Q: Which surface of the target, a phytoene/squalene synthetase from Diptera, does this nanobody cover?

Target: MRLKFWEEAVDKIFSSKDVPIPEHPIAIELKNTTKECSLSKMYFHRLVKARRRFGNVSFLTVKELEDYAEQTNSSVYYLLLEAAGVKNIHADHAVSHLGKAQGISNIIRSLPYQRRNAIIPIPQETLLKHGVSQERIYRDQEKDKGVENCVFEIATIAHQHLAKARSLRDKIPQDCLQILLPAVAIDRYLERLRRANFHPSAKSVQKRDALLPLVLKWNRMRSKF

Starting nanobody: QVQLVESGGGSVQAGGSLRLSCAASGSIFSDYSMGWYRQAPGKQRELVAAIAPSGTPIYADFVKGRFTISRDNAKNTVYLQMNSLKPEDTAVYYCKAQPPATAAGPEQYSYWGQGTQVTVSS

Backbone model:
């Protein structure tokens, strides 16, 4: 019900016709924003649609994982670029990759909190490649070499997307560099994960990054990400 | 709503071949990942092979090139060609239809068939 409400609300908010919108604070603010900014309805539908999953997310291939990450995470960054008035193909490519890196990192971060009977969000092709069954992950045998190799593989993919986003730094307008600052947080997470031998349940990985606010401020002052 | 009907199971001597078929009715088949799972008595259900909408297949390691999965989107059917069958391949084989991870609403549901028995005798 709540998700269907937002699907219909998004259509009404972006309608060229003067139709009534729901009397919800968020819907009203979004309609007002569409009057001031050229925002794409498609990205909002992607975000709403991605939230309709009733159970766990399931992937057959790495491609499916990457597509999911783009639709759920890159769409937020595309909206931020639109709100900032940035129309630049290199910025679009950078946030596409940033969103993929963020989404895959979030999947890794979620692994310690999976319920016993939940579907593991690691792609089935990755699990098969490393001889891992879902039962092995549920039983907290995270030091199993197969499990480490699965996490290493998808963390490598996240890192590759992050590196690609960062490689575009010099081609991106100055006024959107702050939108890409989350790259710093992702990089620090992936490094902690690497140091913990790709065990996302390790305390060093789960701990709050106490220095992150300072590091973010410093990179913002340098116009870097 | 999607309904899956498996066929092609039966008994065969070791070294023999069988071809399983899974016909899907109803919804959009072409966007689904299709897969074959098996369950032997007293064991957990395990993936045998799956095929993405793109046609990209994946196989369990125990397949070792003996099985081939394919799909015919025009017929809404997925096939599992099983060659060089071994007694340890004896199980109930299930077809699964899985929507894209980005699917929403009624389109999110995975569907299972009823299963077909495969028996490989020594």

A: It covers the target's loop around S58, F59 and L60, a helix bearing E64, Y68 and Q71, and a helical patch at Q124, E125 and L128. CDR3 also reaches target K49, R52 and R53. Numbering is sequential along each chain, with no antibody scheme. All structures and outcomes here are computed, the outcomes from a model's interface score, and none is confirmed by experiment.

Q: What does S33N in the binder's CDR1 do?

A: It is expected to help. Serine hydrogen-bonds to target E64, and the longer asparagine keeps that bond while also reaching target L60. In CDR3, the A101 backbone gains a hydrogen bond to target E64, and T102 meets target D67. This mutant becomes the working design.

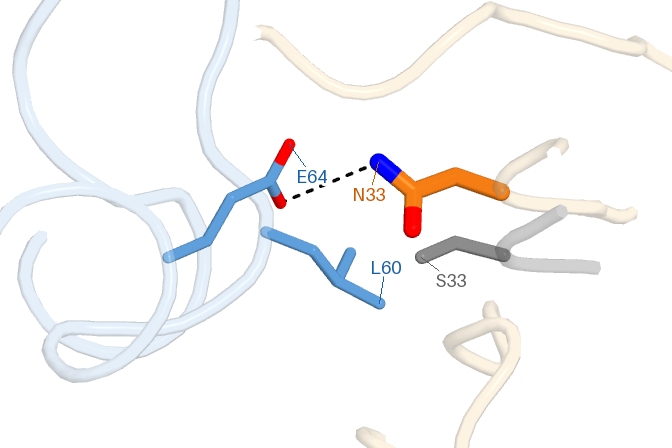
S33N beside target L60 and E64, with the old side chain gray, the new one orange and target residues blue. Each close-up shows one of several predicted models, with close polar atoms joined by dashes; the text goes by what most predictions agree on, which may be fewer bonds.

Q: And I58R, in CDR2?

A: It is far inferior by the score. Isoleucine rests against target L60, Q124, E125 and L128, whereas the arginine mutant cannot be placed reliably. A long, charged side chain probably suits the two leucines poorly, even with a glutamate nearby. I58 stays.

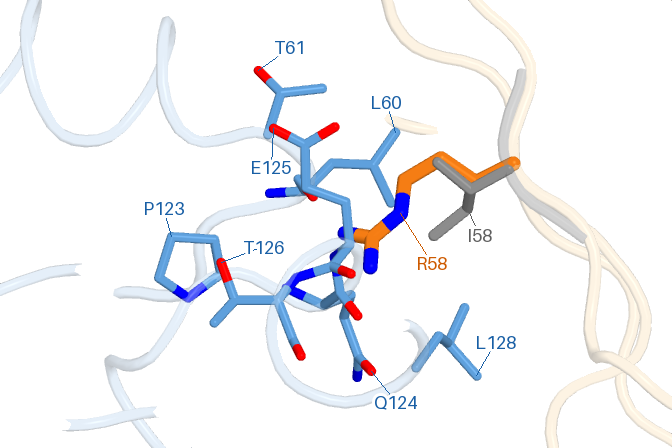
I58R laid onto the earlier design's pose, with target residues including L60, Q124, E125 and L128.

Q: How does Q98Y in CDR3 fare?

A: This swap is expected to hurt, so it is dropped. Glutamine hydrogen-bonds to target S58. A rigid ring may be unable to reproduce that bond, but the mutant's pose is too uncertain to tell.

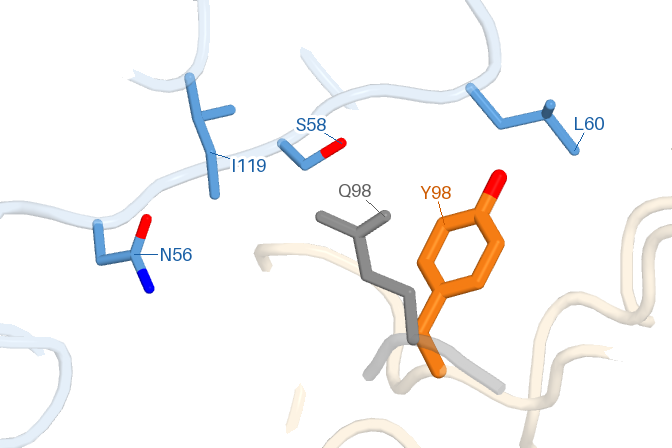
Q98Y with target N56, S58, L60 and I119.

Q: What about N33Y?

A: It scores as far inferior, and N33 remains. Asparagine touches target L60 and bonds to E64, while tyrosine yields no dependable pose. Since serine and asparagine both make that bond, the site seems to suit a small polar group.

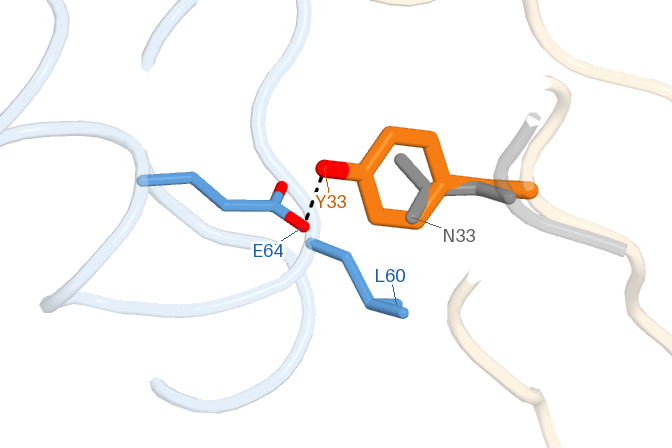
N33Y with target L60 and E64.

Q: What happens with I58W?

A: It is expected to hurt greatly, and the model settles on no trustworthy arrangement. With both tryptophan and arginine faring poorly, the patch between target L60 and L128 appears to need compactness as well as hydrophobicity. The working design keeps isoleucine.

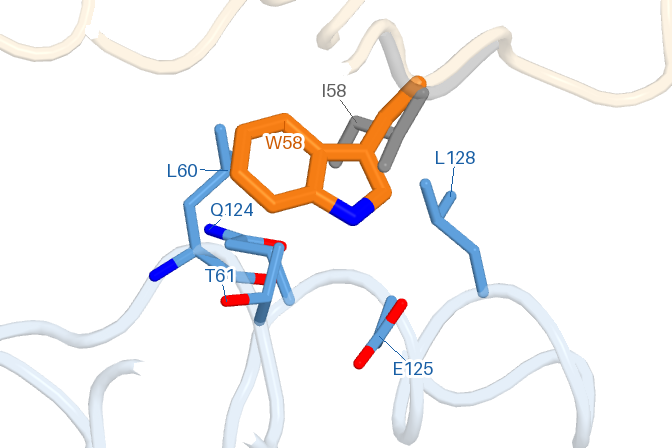
I58W laid onto the earlier design's pose, with target L60, T61, Q124, E125 and L128.

Q: And A103Q, in CDR3?

A: It is superior by the score and joins the working design. Alanine only grazes target R53, and glutamine has no lasting partner on the target, so the contacts do not explain the gain.

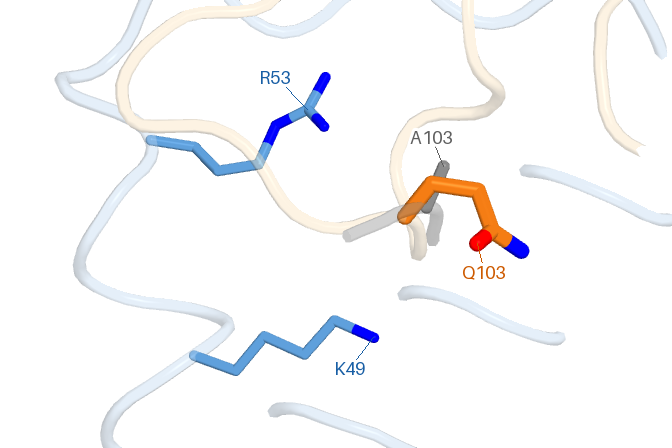
A103Q with target K49 and R53.

Q: How does P53T in CDR2 compare?

A: It is expected to help and is carried forward with S33N+A103Q. Neither residue holds a contact with the target. Replacing proline might relax the loop near binder A50 and I58, though that is conjecture.

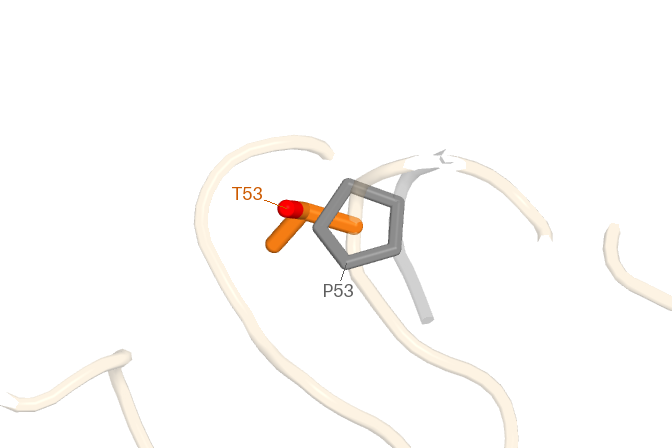
P53T, with no target residue close enough to be drawn.

Q: What does A104V do in CDR3?

A: It is far inferior by the score and is discarded. Alanine brushes target K49 and R52, while valine presses against K49. In the working design as it now stands, binder Q108 lies against target S58 and bonds to its backbone, and the binder's T102 backbone bonds to target Q71. The mutant loses all of these. Instead, Q108 meets target R53, and binder Q98 regains a bond to S58 that the working design no longer has. The branched side chain seems to displace the loop.

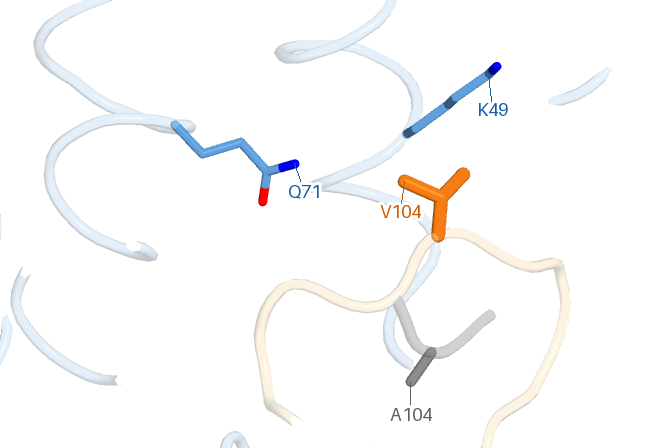
A104V, with the old binder laid onto the new pose, beside target K49 and Q71.

Q: And its neighbour, G105T?

A: That is expected to hurt, so glycine stays. Both residues only skim target R52, but binder Q108 again loses its hold on target S58 while Q98 bonds there. The loop may depend on glycine's backbone freedom.

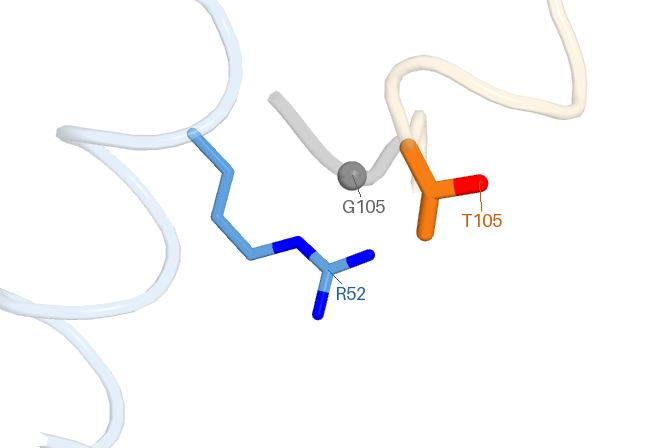
G105T with target R52.

Q: What comes of P106D?

A: The score is essentially level, and proline is retained. Aspartate turns a glancing contact with target R52 into a salt bridge. The cost of stripping water from the charges, or of losing proline's rigidity, may offset the attraction.

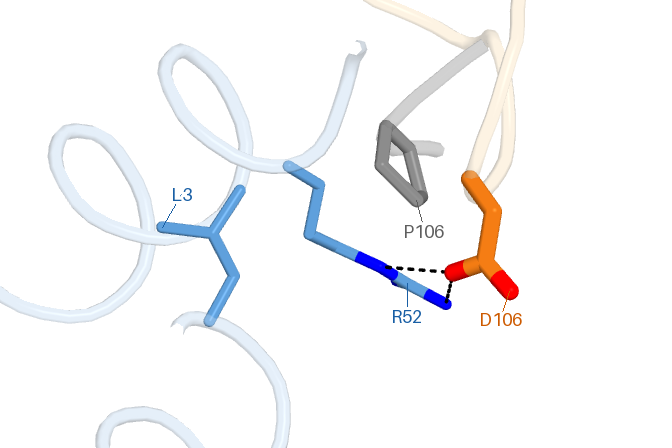
P106D with target L3 and R52.

Q: How about T102N, also in CDR3?

A: It is expected to hurt a great deal and is left out. Threonine lies against target D67, Y68 and Q71. Asparagine keeps the backbone bond to Q71 but shifts toward target E64 and D67, hydrogen-bonding to the latter. Binder A101 loses target Y68, and Q108 leaves target S58 for R53 as Q98 bonds to S58. Threonine's methyl-bearing branch plausibly provides a fit that an extra hydrogen bond cannot replace.

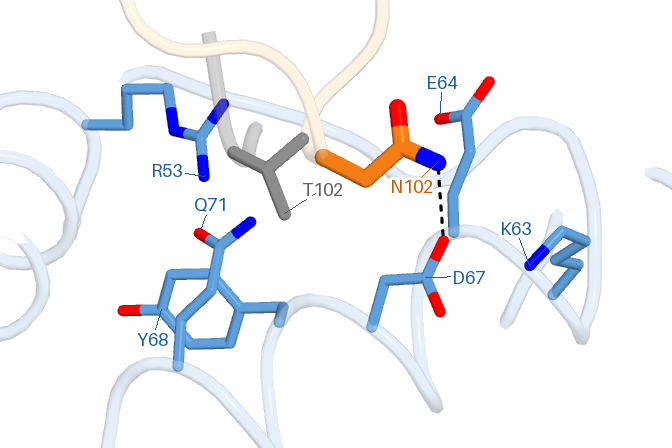
T102N with target residues including E64, D67, Y68 and Q71.

Q: What about Y59V in the binder's CDR2?

A: It is expected to make little difference, so tyrosine stays. Either side chain makes only faint contact with target L128, which suggests the ring contributes little.

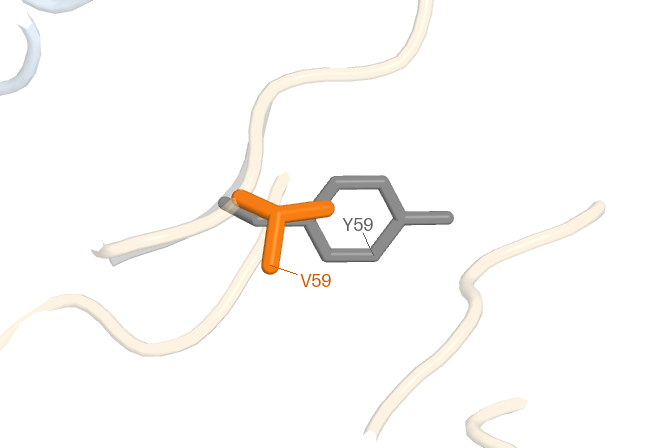
Y59V, with no target residue near enough to be shown.

Q: And E107Y, in CDR3?

A: By the score it is far inferior, and E107 is kept. Neither residue consistently touches the target, yet binder T102 loses its backbone bond to target Q71, and Q108 lets go of target S58. The effect looks indirect, perhaps through loop shape or the lost charge.

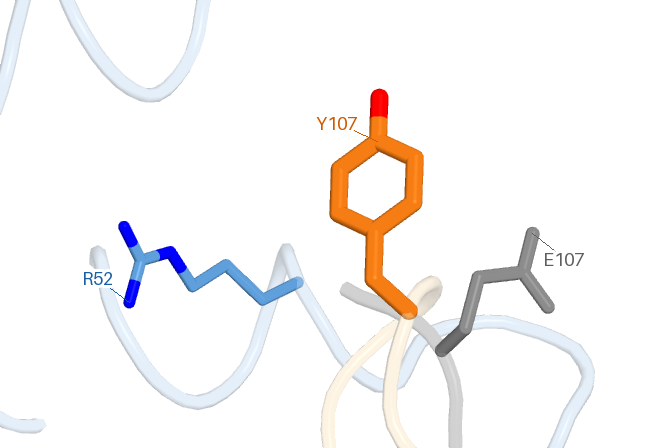
E107Y with target R52.

Q: What does Q108R do?

A: It is expected to hurt badly and is not adopted. Glutamine nestles against target S58 and bonds to its backbone. Arginine instead lies against target R52, a pairing of like charges that is probably unfavorable. Binder Q98 picks up a bond to S58, apparently without making up the loss.

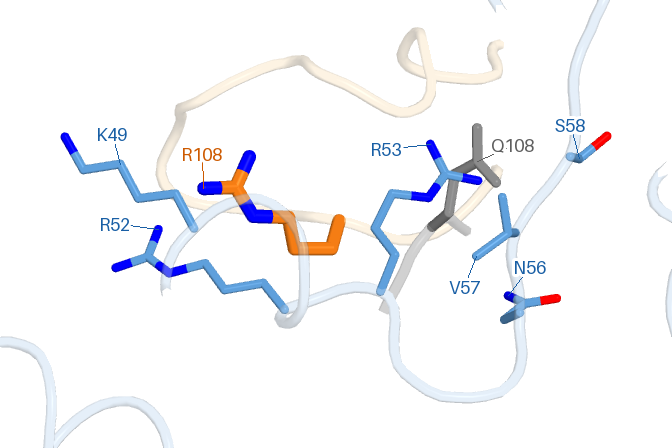
Q108R with target residues including R52, R53 and S58.

Q: Which design is best overall?

A: S33N+P53T+A103Q, which is far superior to the start by the score. Its interface is predicted with moderate confidence.

Final nanobody: QVQLVESGGGSVQAGGSLRLSCAASGSIFSDYNMGWYRQAPGKQRELVAAIATSGTPIYADFVKGRFTISRDNAKNTVYLQMNSLKPEDTAVYYCKAQPPATQAGPEQYSYWGQGTQVTVSS

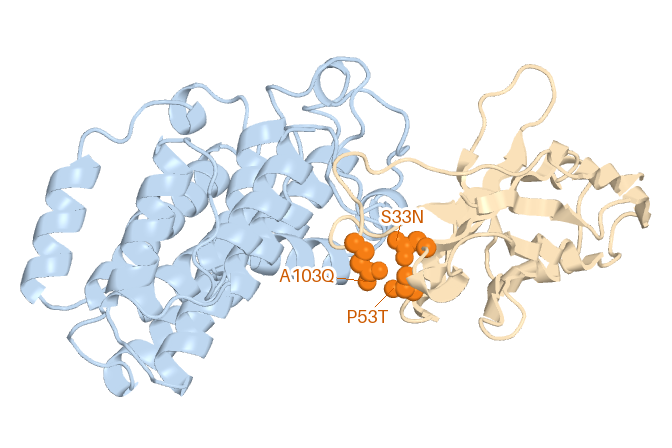
The final complex, with the target pale blue, the binder pale orange and the side chains of S33N+P53T+A103Q as orange spheres.

Q: So what does this target want from a binder?

A: The predictions favor aliphatic side chains over the target's leucines: binder A50 on L60, L47 on L128, and I58 spanning both. At binder position 33 they favor a small polar residue, preferably asparagine, which bonds to target E64 and touches L60.

In CDR3, they favor P100 against target E64, a small A101 against target F59 and Y68, threonine at 102 along target D67, Y68 and Q71, and neutral glutamine at 108 bonded to the target's S58 backbone. Binder T53 and Q103 are preferred without any stable contact.

They disfavor large replacements at binder positions 33, 58 and 98, added bulk at 104 and 105, asparagine at 102, tyrosine at 107 and arginine at 108. A new hydrogen bond or salt bridge does not by itself raise predicted binding, and preserving the way CDR3 sits on the target appears to matter more.